# Nanobody mutations against a phosphate transport regulator

The target is a phosphate transport regulator from Candidatus Methylomirabilis limnetica.

Target sequence: MGRSDGVCRRISREMVALILASAEQVVKAIGDLPRFVGVEEICVEINRLENEADDLYRRAIAGLFEGEQPILEVTKWKEIYELLEGVTDRCEDVANVVETIVLKHA

Starting nanobody, numbered sequentially rather than by an antibody scheme: EVQLVESGGGLVQPGGSLRLSCAASGGTSSIKLIGWFRQAPGKEREFVAAIIRSNGITAYADSVKGRFTISADNSKNTAYLQMNSLKPEDTAVYYCAKIQYLRLADWGQGTLVTVSS

Here is the predicted structure of the unmutated complex.
């Protein structure tokens, strides 16, 4: 139904906004590595953004199954949402690597 | 809600080996980065090794690199520290901890390792 496509596109744009914010924090973390300054705050923010993306993802998945949508549409959007949420997970993985670098040099 | 329990410490001669275990229970899904630390009498706790659970990337203090190996079995919620070529300087209480935002949380009670002739 065309209305459900609009909702799915809006949710995807929200997830992309969280991805952009997360990627910006990764850039800051890498740029700040030589000085080891502000890394804790950056890691906190990346985790917060990942939690928001995960929460949005879970609500989006639940919404796909609340209606009587065709299985092909459910499968398509489920895969899109999984990929988008996965990007914020990758940003968090980078933050974890940065933490190990700081721990080693402390 | 996360509980960490260390085991495997003991008395060993120089050059010997020990394997420490860190069993996690409770809200273990919150554990992203886990590490081993040690504290010798009269000294501050120092970093030994850490592992990222999602991808297995590890880090080691220079003093143990090449001799110690950290690993994780996520299906058992357990991290291990294989300690080889032990030296008297490795004598300490060994702790595992959840590492989050460069902060150490949910410390175990520790396991004593004594390396002595």
């Amino acid at each position: 139904m065309g209305r459900s496509d609009g909702v799915c596109r809006r949710i995807s744009r929200e997830m992309v906004a969280l991805i952009l914010a997360s990627a910006e924090q990764v850039v800051k973390a890498i740029g700040d590595l030589p000085r080891f300054v502000g890394v804790e705050e950056i890691c906190v923010e990346i985790n917060r953004l990942e939690n928001e993306a995960d929460d949005l993802y879970r609500r989006a998945i639940a919404g796909l199954f609340e209606g009587e949508q065709p299985i092909l549409e459910v499968t398509k959007w489920k895969e899109i949402y999984e990929l988008l949420e996965g990007v914020t997970d990758r940003c968090e993985d980078v933050a974890n690597v940065v933490e190990t670098i700081v721990l080693k040099h402390a | 809600e996360v509980q960490l329990v260390e085991s495997g410490g003991g008395l060993v001669q120089p050059g010997g080996s020990l394997r420490l275990s860190c069993a996690a229970s409770g809200g273990t899904s919150s554990i992203k980065l886990i590490g081993w630390f040690r504290q010798a009498p009269g000294k501050e706790r120092e970093f030994v090794a850490a592992i990222i659970r999602s991808n297995g990337i590890t880090a080691y203090a220079d003093s143990v690199k090449g001799r110690f190996t950290i690993s994780a079995d996520n299906s058992k919620n357990t991290a291990y520290l294989q300690m080889n070529s032990l030296k008297p300087e490795d004598t300490a209480v060994y702790y595992c901890a959840k590492i989050q935002y460069l902060r150490l949380a949910d410390w175990g009670q520790g396991t004593l390792v004594t390396v002595s002739s």

All structures and binding effects here are computed estimates, and none has been checked by experiment.

## The CDR loops and the target helices

How does the starting design respond to L33D, I52M and L102F? Binder L33 touches target E99 and T100, and I52 meets target N96, V97 and T100. Binder L102 sits among target V39, E40, E99, V102 and L103, with a backbone hydrogen bond to E99.

Result: Predicted affinity falls sharply. The mutant cannot be placed reliably, though an aspartate near target E99 could plausibly be repelled.

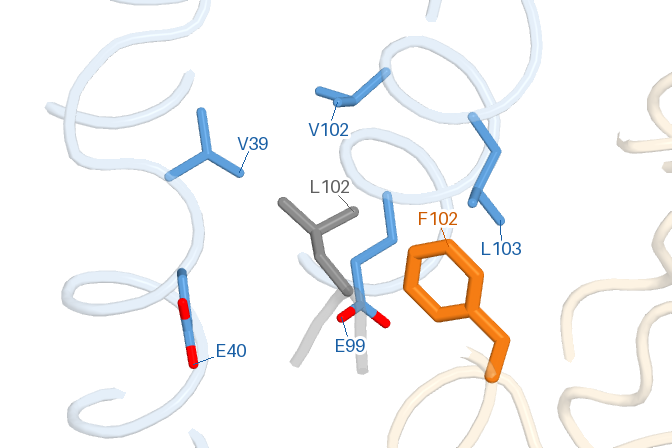
L102F, overlaid on the earlier pose near target V39, E40, E99, V102 and L103, with the old side chain gray, the new one orange and target residues blue. In every panel, a dashed line is a polar contact in that particular model; the text counts only contacts that most of the models share.

What about S54G, N55V and L102S? Binder S54 hydrogen-bonds to target D93, N55 grazes it, and L102 lies against target V39 and V102.

Result: The mutant ranks far lower, and its placement is uncertain. Losing the serine hydroxyl and the leucine's nonpolar bulk may both matter.

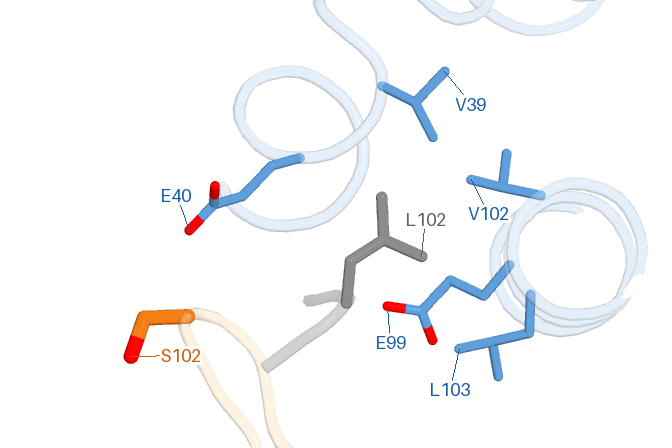
L102S, overlaid on the earlier pose near target V39, E40, E99, V102 and L103.

What do L33I and S54R do? In CDR1, L33 touches target E99 and T100; in CDR2, S54 bonds to target D93.

Result: Predicted binding is improved, making this the running best. Binder I33 adds target N96 to its contacts. R54 forms salt bridges with target D89, E92 and D93 and hydrogen-bonds to the D89 backbone. That acidic cluster probably suits a long cation despite target R90 nearby, but the mutations share the credit.

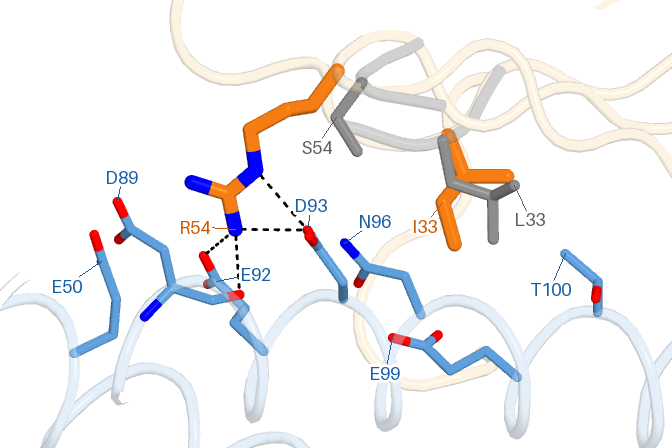
L33I and S54R, with target D89, E92, D93, N96, E99 and T100.

What follows from I99V alone? This CDR3 isoleucine rests against target L103.

Result: Predicted affinity rises, and V99 is carried forward. It still touches target L103, so the contacts do not explain the gain; the smaller side chain may simply fit more easily.

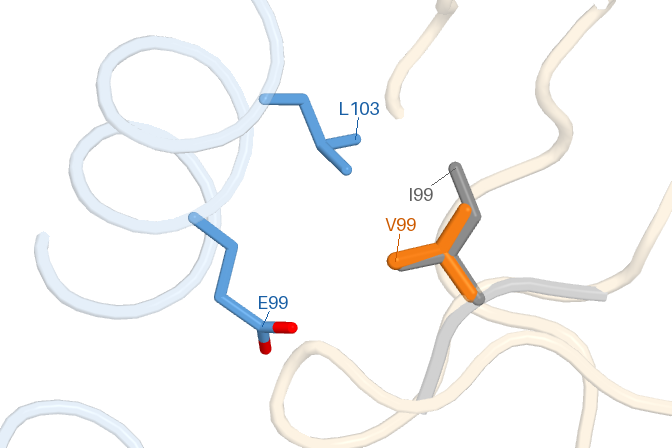
I99V, with target E99 and L103.

How do I52V, N55I and Y101F fare? Binder I52 touches target N96, V97 and T100, while N55 brushes target D93. In CDR3, Y101 lies across target C43, V44 and N47, hydrogen-bonding to N47 and, through its backbone, to target E99.

Result: The mutant outperforms the running best in silico and replaces it. Binder V52 lets go of target T100, while I55 settles against target D93. F101 keeps the ring contacts and backbone bond but lacks the bond to N47, and binder K32 loses its salt bridge to target E92. Better nonpolar packing may outweigh these losses, though no mutation is isolated.

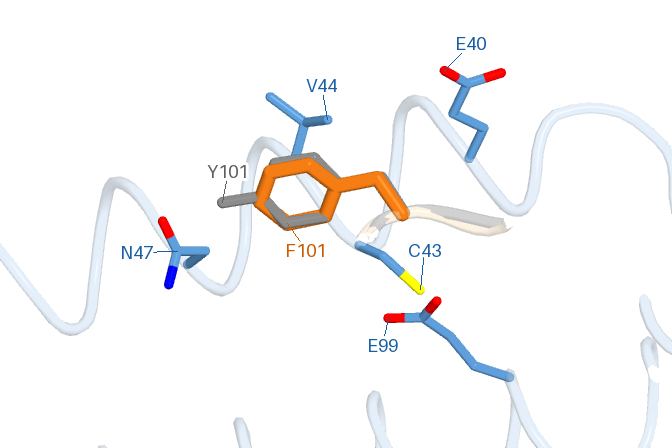
Y101F, with target C43, V44, N47 and E99.

## The CDR3 flank and CDR2

What happens with R103K and L104P? Binder R103 forms a salt bridge with target E40, and binder L104 only skims target L103.

Result: Predicted binding is essentially unchanged, and neither mutation is kept. K103 preserves the bridge, while P104 makes no lasting contact. Either cation seems to serve here.

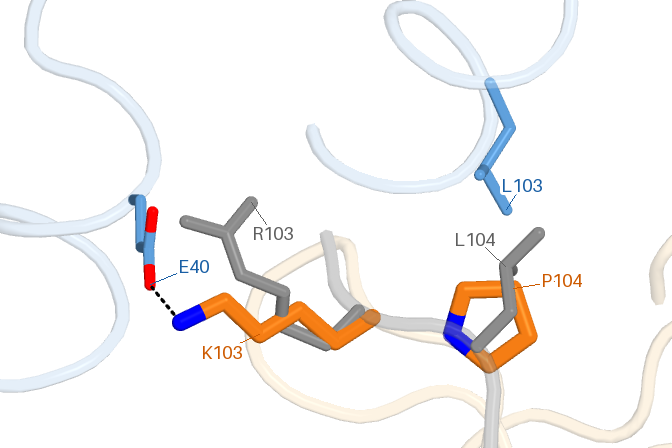
R103K and L104P, with target E40 and L103.

And I55F with L104M? Binder I55 leans on target D93, and L104 is marginally in touch with target L103.

Result: Predicted affinity drops steeply. Both replacements keep those contacts, but binder R54 loses all its interactions with target D89. The bulky ring may displace the neighboring arginine, although M104 cannot be excluded.

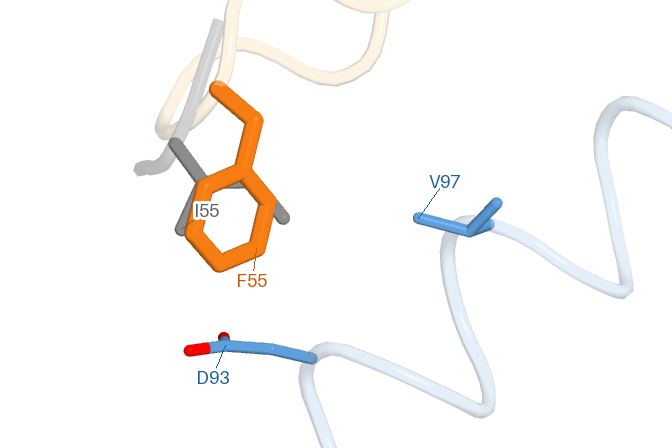
I55F, with target D93 and V97.

## CDR1 and the contacts around target E99

What is the effect of I33G, I57L and R103K? Binder I33 meets target N96, E99 and T100, I57 in CDR2 touches target V97, and R103 pairs with target E40.

Result: The mutant badly underperforms in silico, with no dependable binding geometry. Since K103 is tolerated above, suspicion falls on glycine's missing side chain or the altered branching at 57.

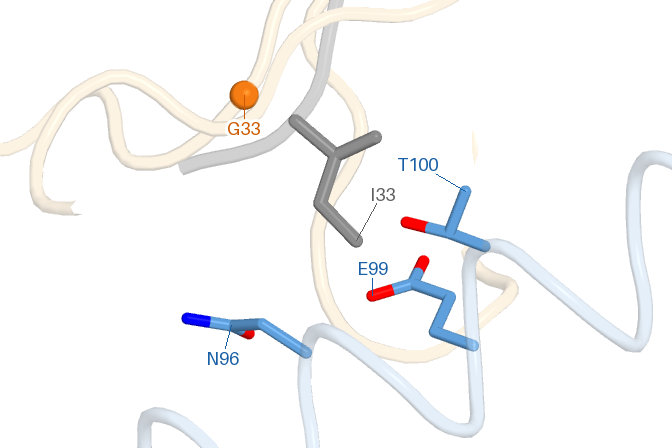
I33G, with target N96, E99 and T100.

How do I33N, R54N and F101K compare? Binder I33 touches target N96, E99 and T100, R54 engages the acidic cluster, and F101 covers target C43, V44 and N47.

Result: Predicted binding is greatly reduced, and the model finds no convincing arrangement. Removing nonpolar packing at 33 and 101 along with the charge at 54 offers several possible causes.

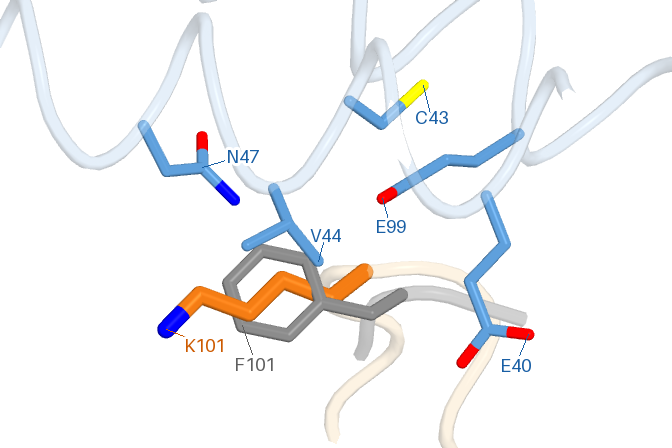
F101K, with target C43, V44, N47 and E99.

What do I55S and F101L bring? Binder I55 contacts target D93, and the F101 ring spans target C43, V44 and N47.

Result: This mutant ranks much lower. S55 has no stable contact, and binder V52 parts from target V97, although binder K32 regains target E92. L101 keeps the ring's partners, so looser CDR2 packing may be responsible, or leucine may cover the same surface less well.

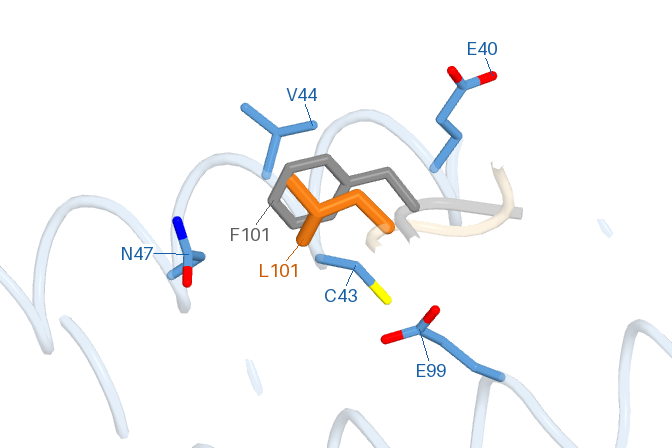
F101L, with target C43, V44, N47 and E99.

## The acidic cluster and the surface around target C43

What comes of R54S and F101W? Binder R54 bridges target D89, E92 and D93, while F101 rests on target C43, V44 and N47.

Result: There is a large fall in predicted affinity. S54 offers only a hydrogen bond to target D93. W101 misses target C43, and binder L102 loses target V39, though binder V99 now touches target E99. The larger ring probably shifts CDR3, compounding the lost salt bridges.

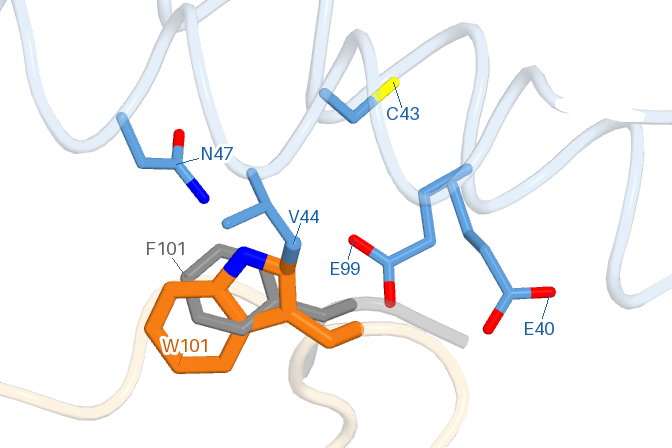
F101W, with target C43, V44, N47 and E99.

How does R54N fare alongside L102F? Binder R54 reaches across the acidic cluster, and L102 nestles among target V39, E40, E99 and V102.

Result: The pair ranks far below the running best. N54 merely hydrogen-bonds to target D93, while F102 keeps the leucine's contacts and adds target C43. The lost charge may dominate, or the ring may crowd its site.

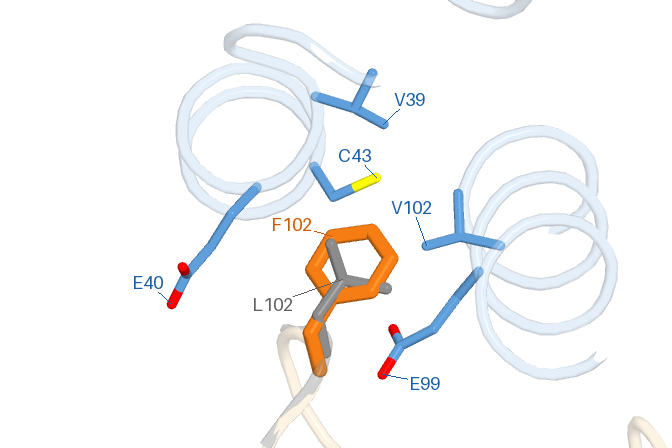
L102F, with target V39, E40, C43, E99 and V102.

What happens with I33L and R54K? Binder I33 contacts target N96, E99 and T100; R54 bridges target D89, E92 and D93 and bonds to the D89 backbone.

Result: Predicted binding is reduced. L33 loses target N96, and K54 still bridges target D89 and D93 but misses E92 and the backbone bond. Binder K32 picks up target E92, and binder Y60 gains a backbone hydrogen bond to target K104. These apparently cannot make up for isoleucine's fit, arginine's broader bonding, or both.

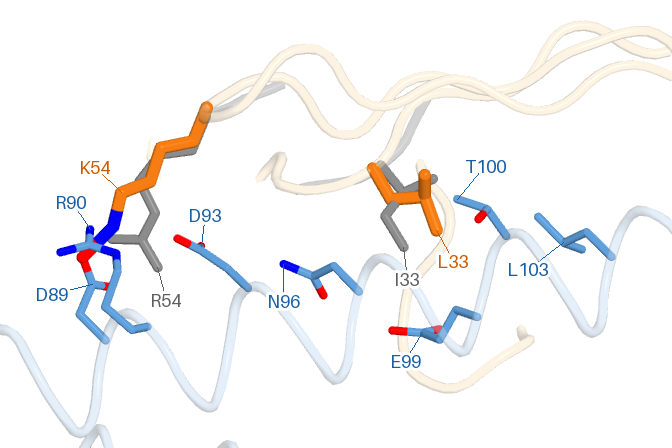
R54K and I33L, with target D89, R90, D93, N96, E99 and T100.

What about I33V with F101W? Binder I33 adjoins target N96, E99 and T100, and F101 lies over target C43, V44 and N47.

Result: In silico, the mutant underperforms by a wide margin. V33 retains only target N96. W101 leaves target N47 and touches E40 and E99, while binder R54 loses its bridges to target D89 and E92. Binder K32 gains target E92 and V99 gains target E99, but a smaller 33 and larger 101 seem to unsettle the overall fit.

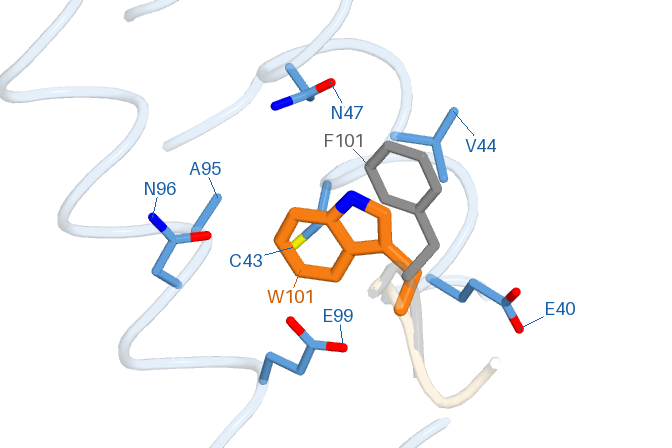
F101W, with target E40, C43, V44, N47 and E99.

How does CDR3 take F101Y, L102F and L104V? Binder F101 covers target C43, V44 and N47, L102 meets target V39, E40, E99 and V102, and L104 grazes target L103.

Result: Predicted affinity falls substantially. Y101 restores the hydrogen bond to target N47 but loses target C43, which F102 now touches; V104 has no persistent partner. Earlier running bests accommodate Y101, so crowding by F102 is a plausible cause.

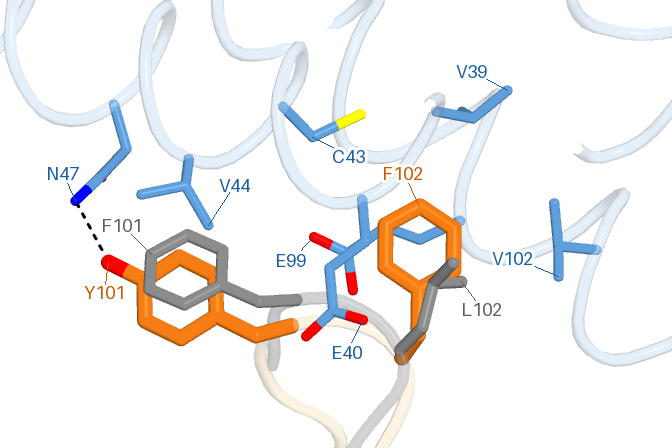
L102F and F101Y, with target V39, E40, C43, V44, N47, E99 and V102.

What if F101Y accompanies L102D? Binder F101 touches target C43, V44 and N47, and L102 sits between target valines V39 and V102 and glutamates E40 and E99.

Result: The mutant ranks much lower and cannot be positioned with confidence. Aspartate is the likelier problem, as it replaces nonpolar bulk with negative charge near acidic residues.

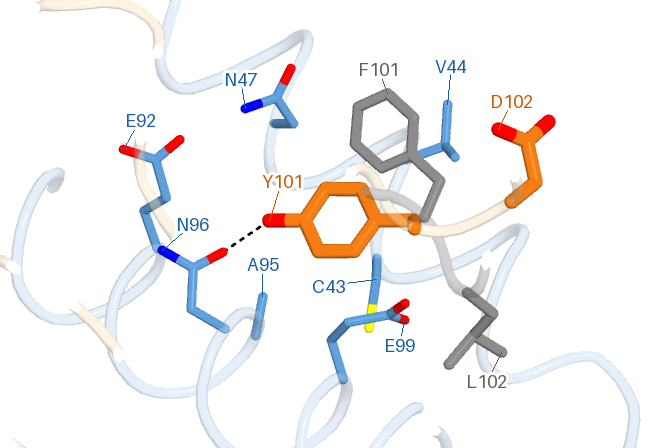
F101Y and L102D, with target C43, V44, N47 and E99.

What does reverting with I33L and R54S do? Binder I33 touches target N96, E99 and T100, and R54 pairs with target D89, E92 and D93.

Result: Predicted affinity falls. L33 loses target N96 and S54 bonds only to target D93, while binder K32 recovers target E92. This supports the I33 and R54 pair without separating them. The steeper fall when R54S comes with F101W suggests that tryptophan carries its own cost.

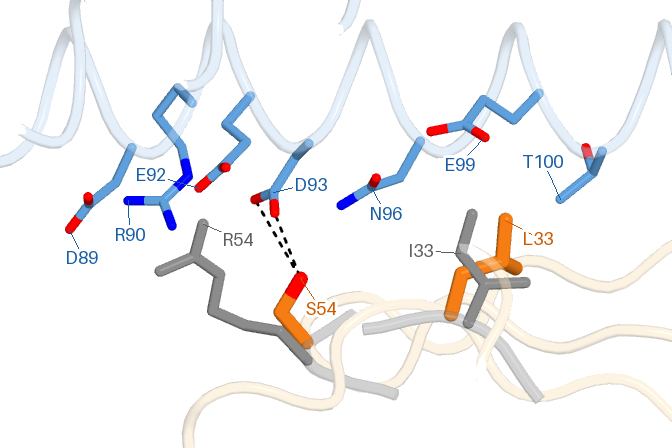
R54S and I33L, with target D89, E92, D93, N96, E99 and T100.

## The end of CDR3

What do L104P and A105S change? Binder L104 brushes target L103, and A105 has no consistent target contact.

Result: Predicted binding stays about level, and the running best stands. Neither new residue holds on to the target, suggesting that these side chains contribute little.

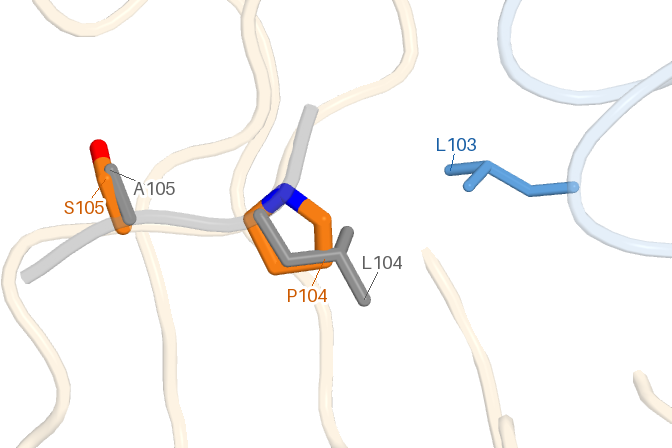
L104P and A105S, with target L103.

## The whole interface

The best design overall carries L33I, I52V, S54R, N55I, I99V and Y101F. It ranks far higher than the start, and its modeled interface is moderately confident.

Final sequence: EVQLVESGGGLVQPGGSLRLSCAASGGTSSIKIIGWFRQAPGKEREFVAAIVRRIGITAYADSVKGRFTISADNSKNTAYLQMNSLKPEDTAVYYCAKVQFLRLADWGQGTLVTVSS

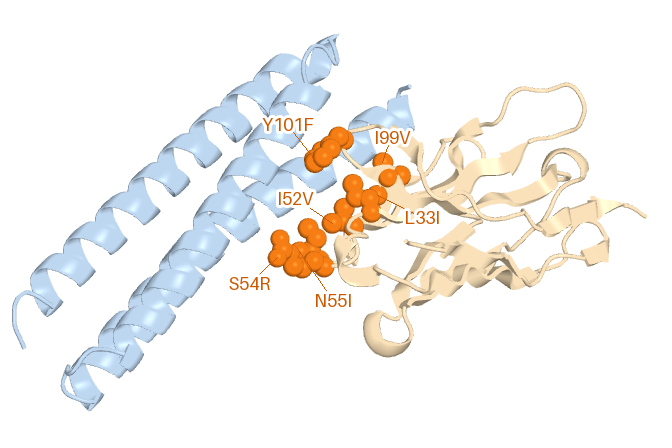
The final complex, with the target pale blue, the binder pale orange and side chains that differ from the start as orange spheres.

The predictions favor arginine at binder 54, facing target D89, E92 and D93, and medium or small nonpolar residues along the rest of that helix: I55 against D93, V52 and I57 against V97, I33 against N96, E99 and T100, and V99 against L103. In CDR3 they favor F101 over target C43, V44 and N47 and L102 beside target V39 and V102, both with backbone bonds to target E99. Arginine or lysine at binder 103 pairs with target E40. Framework F47 against target L103 and K104, and D62 bridging K104, support the interface but are never varied.

The predictions disfavor combinations that shrink or add polarity to binder 33 or 102, remove arginine from 54, or introduce larger rings at 55, 101 or 102. Binder 104 and 105 appear more permissive. Only I99V is tested alone, so the other preferences are inferred from mutations made together.